Side-chain changes in a minibinder for an integron gene cassette protein

The target was an integron gene cassette protein, or possibly one domain of it: MDSRAFTKLIEFLEKVLAIKGSIAHGSEESENWWVKFTIDTTHHLAWHTVQELGHVLNYLSLEERLPTSFYPVSPPPYMNGGPNDFLSWVIECENTEFRPGTCAEWLEGRLPRPVNDTSMWEID

The starting design was an 80-residue minibinder: PPLSELTEEERREYLEAQIEAMREIVEGLGPEPDAVEAKRLLRELIRIARQRGASDQEKFLAMIRVHHMIKVYRRRKRQQ

Predicted structure:
Amino acid sequence: MDSRAFTKLIEFLEKVLAIKGSIAHGSEESENWWVKFTIDTTHHLAWHTVQELGHVLNYLSLEERLPTSFYPVSPPPYMNGGPNDFLSWVIECENTEFRPGTCAEWLEGRLPRPVNDTSMWEID
Amino acid sequence: PPLSELTEEERREYLEAQIEAMREIVEGLGPEPDAVEAKRLLRELIRIARQRGASDQEKFLAMIRVHHMIKVYRRRKRQQ
Repeated sequence: MDSRAFTKLIEFLEKVLAIKGSIAHGSEESENWWVKFTIDTTHHLAWHTVQELGHVLNYLSLEERLPTSFYPVSPPPYMNGGPNDFLSWVIECENTEFRPGTCAEWLEGRLPRPVNDTSMWEID
Repeated sequence: PPLSELTEEERREYLEAQIEAMREIVEGLGPEPDAVEAKRLLRELIRIARQRGASDQEKFLAMIRVHHMIKVYRRRKRQQ
């Protein structure tokens, strides 16, 4: 899959304040695509961000409407940086006909707005 | 709608609906080791969801584990 296919999804994820650092991406030809990023667990809305992404990517995938999975990736314990190390989160899709750009459109339509200011995601 | 726009009661109803949806899927899985593991993880999720004082983080991680094992099972079945 061409790297340009990821532009829209990466740009969307870069707007989410609790997501920090660079966003990696990859694919295995016609088998899958994935993006990988860190969620800053010290951000006060980090777990709201995880919950909202999981709602769209895992719940709809469970219902077989989206072929996506959202999950944390930890190295084995001997390679972890410490007890707070959900170092990365992965969005993975095993159906390359479901494009990363379409994934971004689904996320935009279902996350709290405005996306680039997660203060609107708080629960009082 | 986003989860953050739900009331506390609506979020509880959402959690219950998620658990029921996963139960229906997991109870339909076959006898293979990954299906057995999905059933075990579902029981653990239900236990955590009923636990007084369990954090949203604990509940969500338990849900992720069940979702992941269902995906593992479905991937294997597609390859057969």

All the structures and binding effects described here were predicted by computer, and none was measured at the bench.

The binder met the target with its N-terminal loop and its first and third helices. In the loop, Pro2 rested on the target's Leu111 and Pro112, while Leu3 and Ser4 hydrogen-bonded to its Glu52. The first helix lay along the target's His55, Tyr59 and Leu62. The third ran from the target's Trp47 and Phe86, past Tyr71 and Trp89, to the acidic Glu64, Glu92 and Glu94. Each trial altered the running best, which at first was this design.

Trial 1. R78N replaced an arginine in the binder's third helix that formed a salt bridge with the target's Glu94. Computed binding stayed about level, and the change was not kept. Asn78 had no lasting contact with the target, though the binder's Arg11 and Leu61 reached the target's Gln51 and Trp47, respectively. Either the bridge was worth little, as exposed ion pairs often are, or these contacts offset its loss.

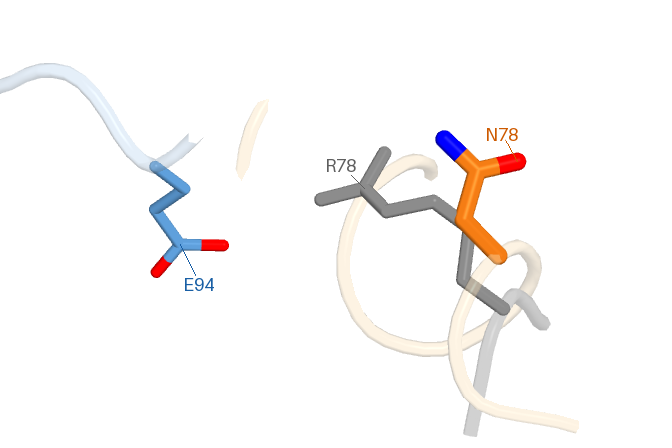
R78N near the target's Glu94, with the old side chain gray, the new one orange and target residues blue. Dashes in these pictures mark polar contacts in a single prediction; only those that persist from model to model count as bonds in the text.

Trial 2. M22A shortened a first-helix methionine that leaned on the target's Leu62. Predicted affinity hardly moved, so the methionine stayed. Ala22 made no persistent contact, which suggested that this touch on Leu62 was dispensable.

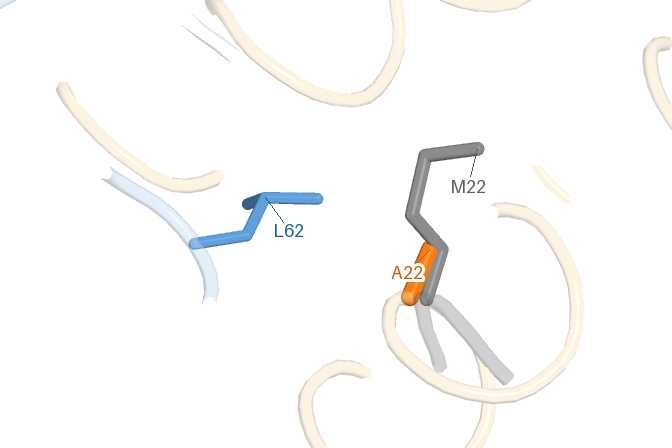
M22A beside the target's Leu62.

Trial 3. R75S removed the binder arginine that paired with the target's Glu92 and Glu94. There was no predicted gain or loss, and the running best stood. Ser75 hydrogen-bonded to Glu94, and the binder's Ser4 bonded to the backbone of the target's Met120. A small polar group apparently served here about as well as a charge.

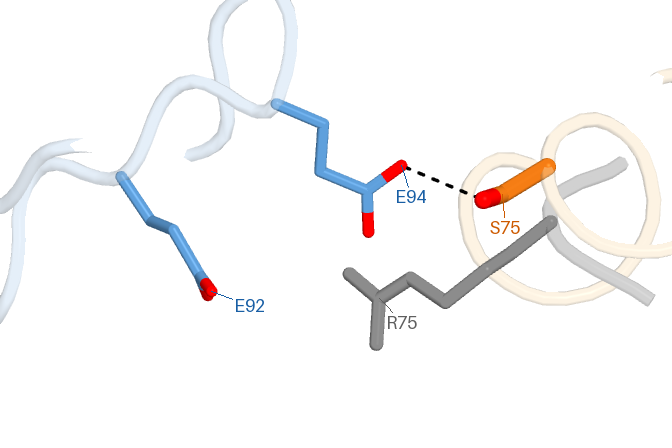
R75S with the target's Glu92 and Glu94.

Trial 4. Q57E put a negative charge on the third helix, where Gln57 lay against the target's Trp47. The change was expected to leave affinity much as it was, and was dropped. Glu57 still touched Trp47 and added a hydrogen bond to it, and the binder's Leu61 also met that ring. Having nearly the same shape, glutamate probably filled glutamine's role.

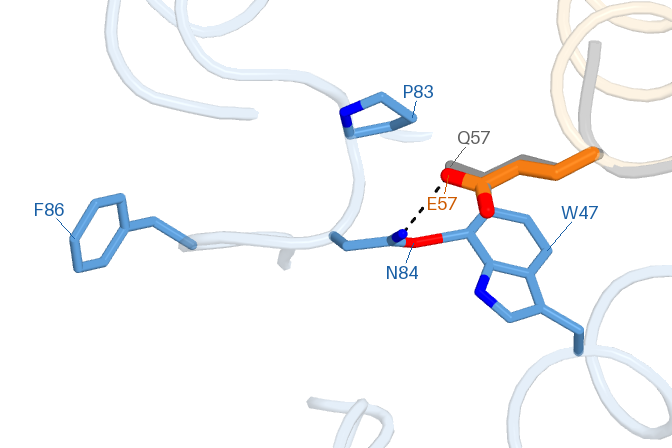
Q57E among the target's Trp47, Pro83, Asn84 and Phe86.

Trial 5. S4D/F60Y/R75Y altered the binder's Ser4, which hydrogen-bonded to the target's Glu52; Phe60, which lay on Gln51 and Gly54; and Arg75, which paired with Glu92 and Glu94. Computed binding went down, and the set was discarded. The binder could not be placed reliably, so no new contacts could be read. An aspartate beside Glu52 might have been repelled, but no single change could be blamed.

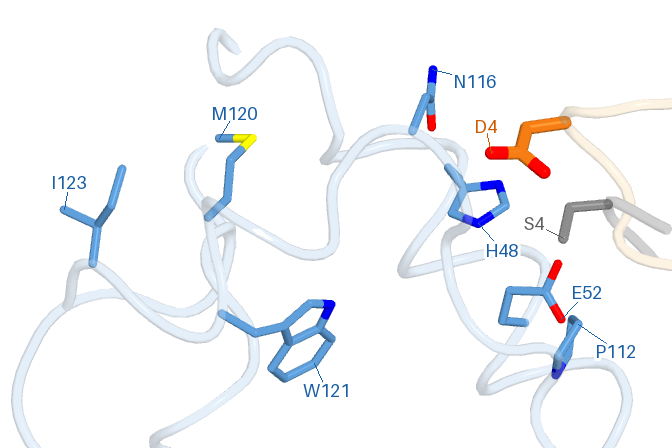
S4D with nearby target residues, including His48, Glu52, Met120 and Trp121.

Trial 6. Q57I/F60S/K71H changed third-helix residues that touched the target's Trp47 (Gln57), Gln51 and Gly54 (Phe60), and Ser69 (Lys71). The result was a predicted gain, and this became the running best. Ile57 stayed on Trp47, joined by the binder's Leu61, while Ser60 hydrogen-bonded to Gln51 and His71 touched Ser69 and Glu94. The helix may have seated better, though this trial alone could not divide the credit.

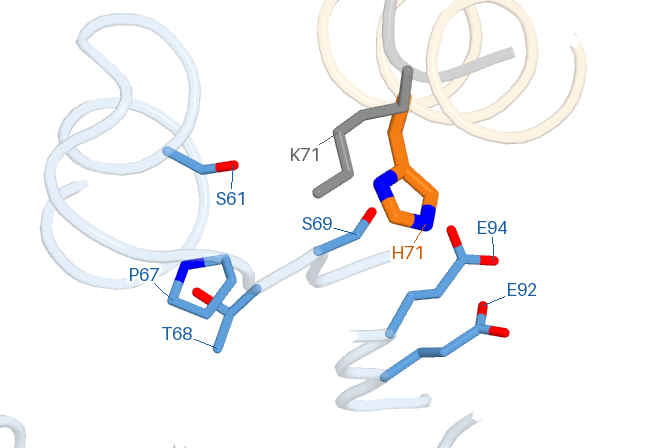
K71H among the target's Ser61, Ser69, Glu92 and Glu94.

Trial 7. S60F restored phenylalanine where the binder's Ser60 hydrogen-bonded to the target's Gln51. This was expected to reduce affinity, so serine remained. Phe60 covered the target's Val50, Gln51 and Gly54, but could not make the hydrogen bond. The reversal suggested that a small polar residue suited this spot and had contributed to the previous trial's predicted gain.

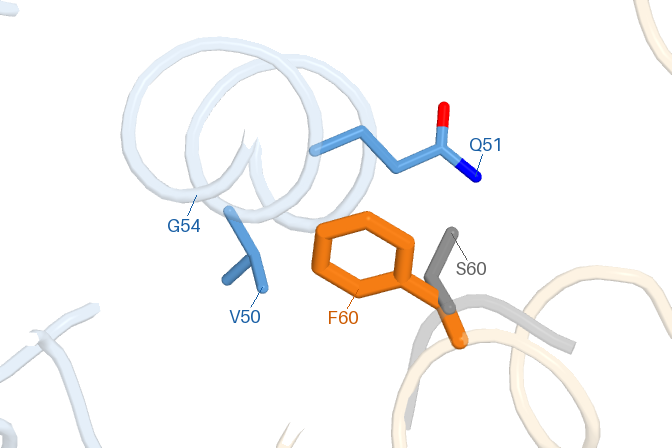
S60F against the target's Val50, Gln51 and Gly54.

Trial 8. H71R lengthened the binder residue that rested on the target's Ser69 and Glu94. Computed binding went down, and histidine was retained. Arg71 formed a salt bridge with Glu94 but left Ser69. The fit of a compact ring may have mattered more than extra charge in a region already served by arginines.

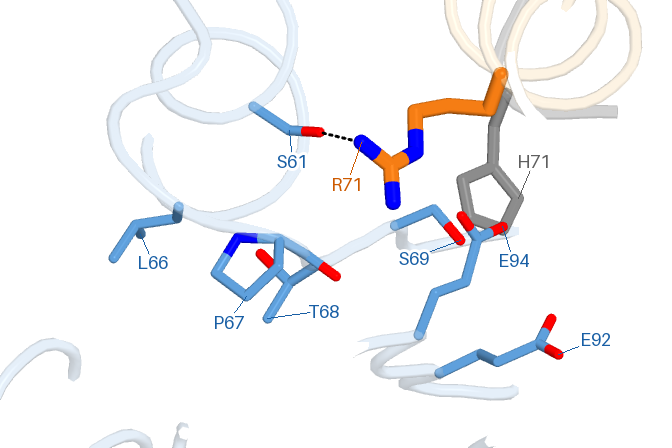
H71R near the target's Pro67, Ser69, Glu92 and Glu94.

Trial 9. H67G stripped away a third-helix side chain that lay against the target's Asn58 and Leu62. A predicted loss followed, and the change was set aside. No dependable bound arrangement emerged. Glycine offers no side chain and tends to loosen helices, so lost contact, a less stable helix or both could have been responsible.

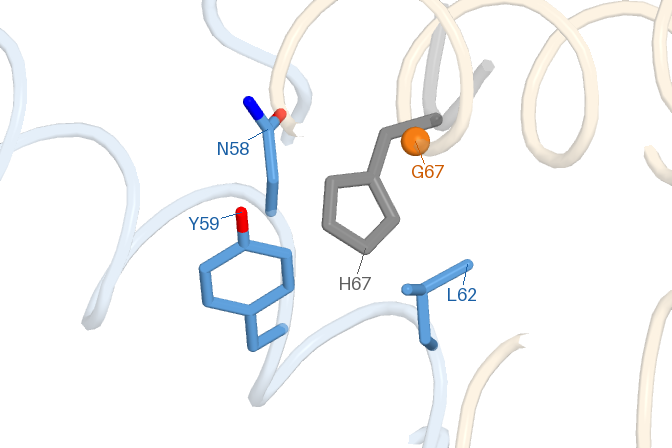
H67G by the target's Asn58, Tyr59 and Leu62.

Trial 10. I57R exchanged the binder's isoleucine on the target's Trp47 for arginine. Computed binding went up, making this the running best. Arg57 kept Trp47 and extended to the target's Asn84. The binder's Ser60 also met Trp47, and its Ile64 gained the target's Val50 and Phe70. Arginine can lie along an aromatic ring while its tip reaches a polar partner, and that reach plausibly set it apart from the shorter residues tried here.

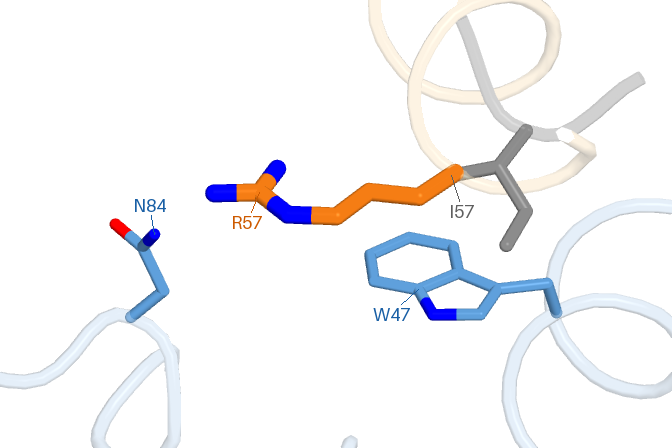
I57R with the target's Trp47 and Asn84.

Trial 11. L61F enlarged the binder leucine that touched the target's Trp47. The predicted loss was large, and leucine stayed. Phe61 contacted the target's Phe86 instead, while the binder's Ile64 lost Val50 and Phe70. The rigid ring may have kept the neighboring turn of helix from settling against the target.

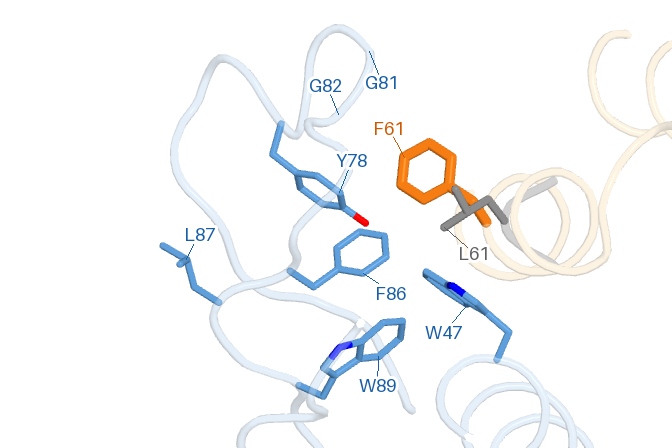
L61F among the target's Trp47, Tyr78, Phe86 and Trp89.

Trial 12. P1Q replaced the binder's first residue, a proline with no regular target contact. The change was expected to enhance affinity and was carried into the running best. Gln1 hydrogen-bonded to the target's His55 through a backbone interaction, and the binder's Ser4 and Arg11 reached the target's Met120 backbone and Ile123, respectively. Removing proline's ring may have freed the terminus to settle; the contacts showed no specific role for glutamine's side chain.

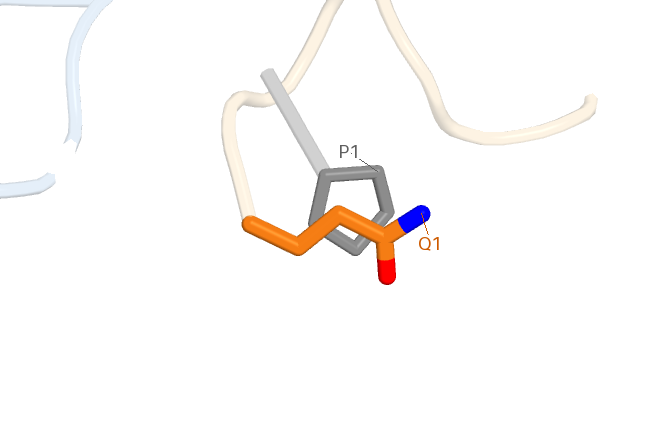
P1Q, with no target residue close enough to be drawn.

Trial 13. I25Q made a first-helix residue polar where it touched the target's Leu62. Computed binding went down sharply, and the change was rejected. Gln25 still met Leu62, as the binder's Ala21 now did, but Met22 lost it. The binder's links from Ser4 to Met120 and from Arg11 to Ile123 also vanished. An amide is a poor partner for leucine and may have shifted the helix.

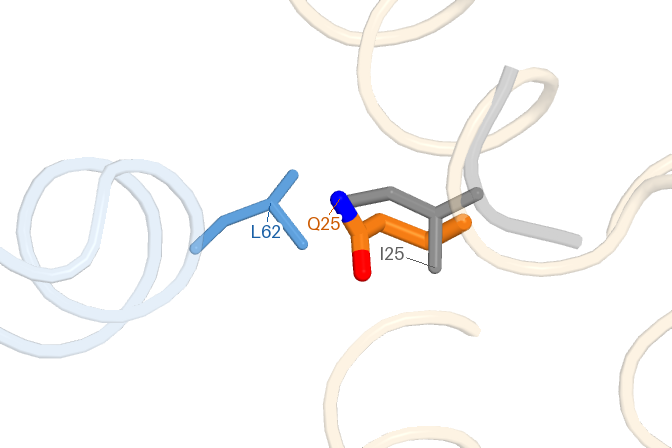
I25Q beside the target's Leu62.

Trial 14. S60F/L61F/H68Y placed larger aromatics along the third helix. The binder's Ser60 had touched the target's Trp47 and Gln51, Leu61 its Trp47 and Phe86, and His68 its Tyr71. The set was expected to reduce affinity greatly and was not adopted. The prediction gave no trustworthy placement of the binder. Each phenylalanine had already brought a predicted loss alone, so the effect of Tyr68 remained unknown.

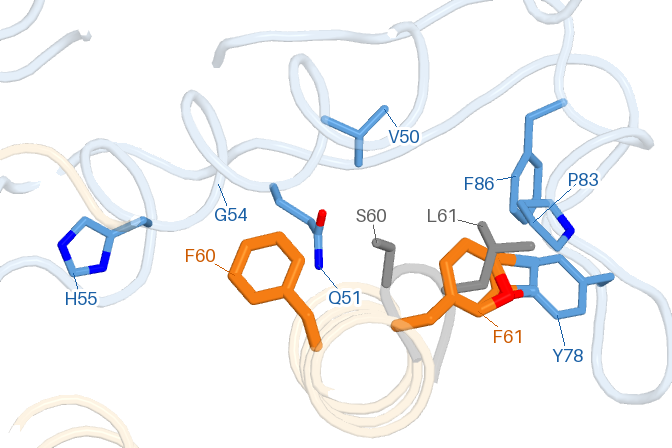
S60F and L61F with target residues including Val50, Gln51, Gly54 and Phe86.

Trial 15. S60F was tried alone on the current running best, where the serine touched the target's Trp47 and hydrogen-bonded to Gln51. This time the predicted loss was large, and serine again stayed. Phe60 met the target's Gln51 and Tyr59 without the hydrogen bond, while the binder's Ser4 lost Trp121 and its Ile64 lost Val50. The bulk seemed to disturb the fit well beyond its own position.

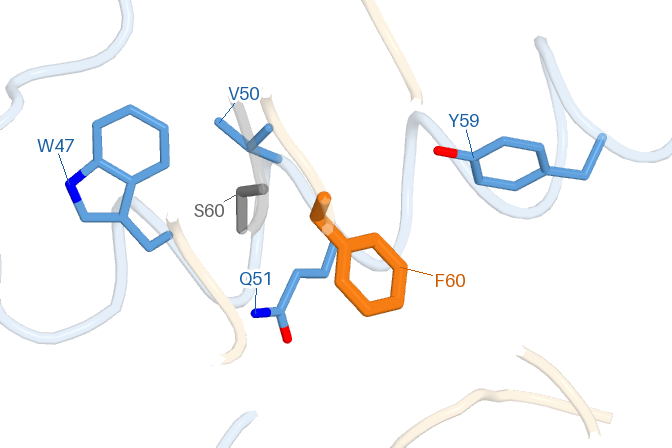
S60F near the target's Trp47, Val50, Gln51 and Tyr59.

Trial 16. M22Y put a ring in place of the binder methionine on the target's Leu62. Computed binding went down steeply, so the running best was unchanged. Tyr22 kept Leu62, and the binder's His67 hydrogen-bonded to the target's Asn58. However, Arg11 lost the target's Ile123, Ser60 lost Trp47, and Arg74 lost its bond to the target's Ser61 backbone. Since alanine had been tolerated in the starting design, excess bulk was the likely problem.

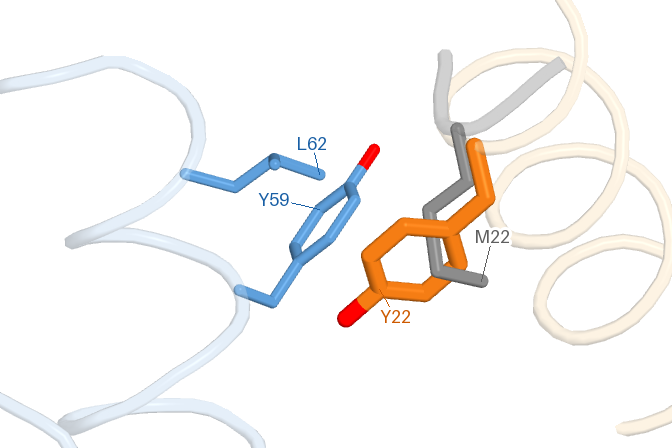
M22Y with the target's Tyr59 and Leu62.

Trial 17. L61F was revisited with the binder's leucine now touching the target's Trp47 and Phe86. It again brought a large predicted loss and was not kept. Phe61 held only Trp47, and the binder's Arg74 lost its bond to the target's Ser61 backbone. In both single trials the ring met just one of these aromatics, suggesting that leucine fitted between them better.

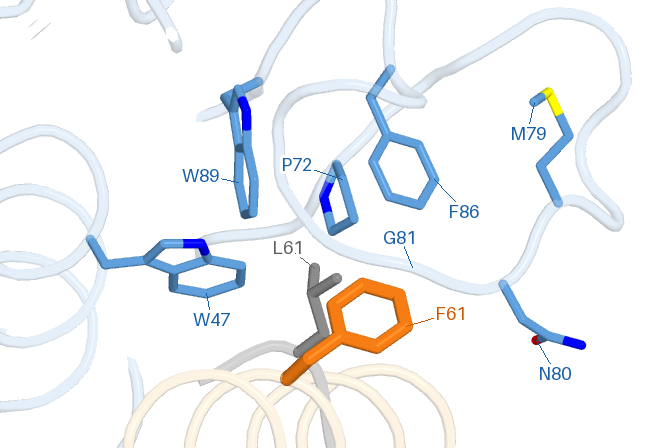
L61F among the target's Trp47, Pro72, Phe86 and Trp89.

The best design overall came from trial 12 and differed from the start by P1Q/Q57R/F60S/K71H. It showed a large predicted gain over the start, with a confidently modelled interface.

Its sequence was: QPLSELTEEERREYLEAQIEAMREIVEGLGPEPDAVEAKRLLRELIRIARQRGASDREKSLAMIRVHHMIHVYRRRKRQQ

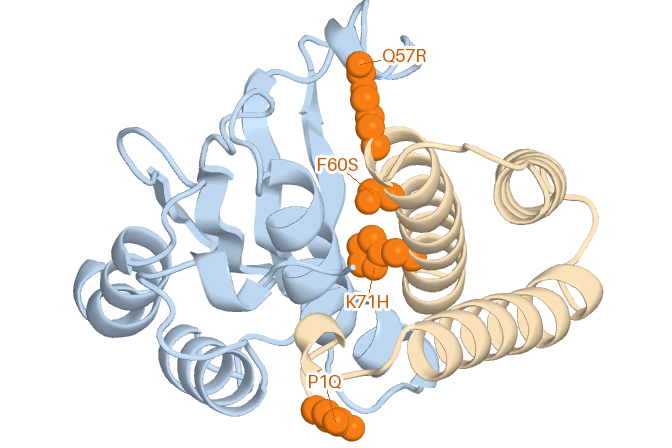
The final complex, with the target pale blue, the binder pale orange and the side chains that differ from the start as orange spheres.

The predictions favored a closely seated third helix. Around the target's Trp47, they preferred a long arginine at binder position 57 that reached Asn84, a small polar serine at 60 that bonded to Gln51, and leucine at 61 against Phe86. Next to these, the binder's Ile64 touched the target's Val50, Phe70, Tyr71, Pro72 and Trp89, although it was never varied. Histidine was favored over glycine at binder position 67 and over arginine at 71.

Beside the target's Leu62, the predictions favored nonpolar isoleucine at binder position 25 and accepted methionine or alanine at 22. They preferred glutamine to proline at the start of the loop that lay on the target's Glu52 and His55. The salt bridges from the binder's Arg75 and Arg78 each appeared replaceable. The choices to avoid, by these predictions, were aromatic bulk at binder positions 22, 60 and 61, a polar amide at 25, glycine at 67 and arginine at 71.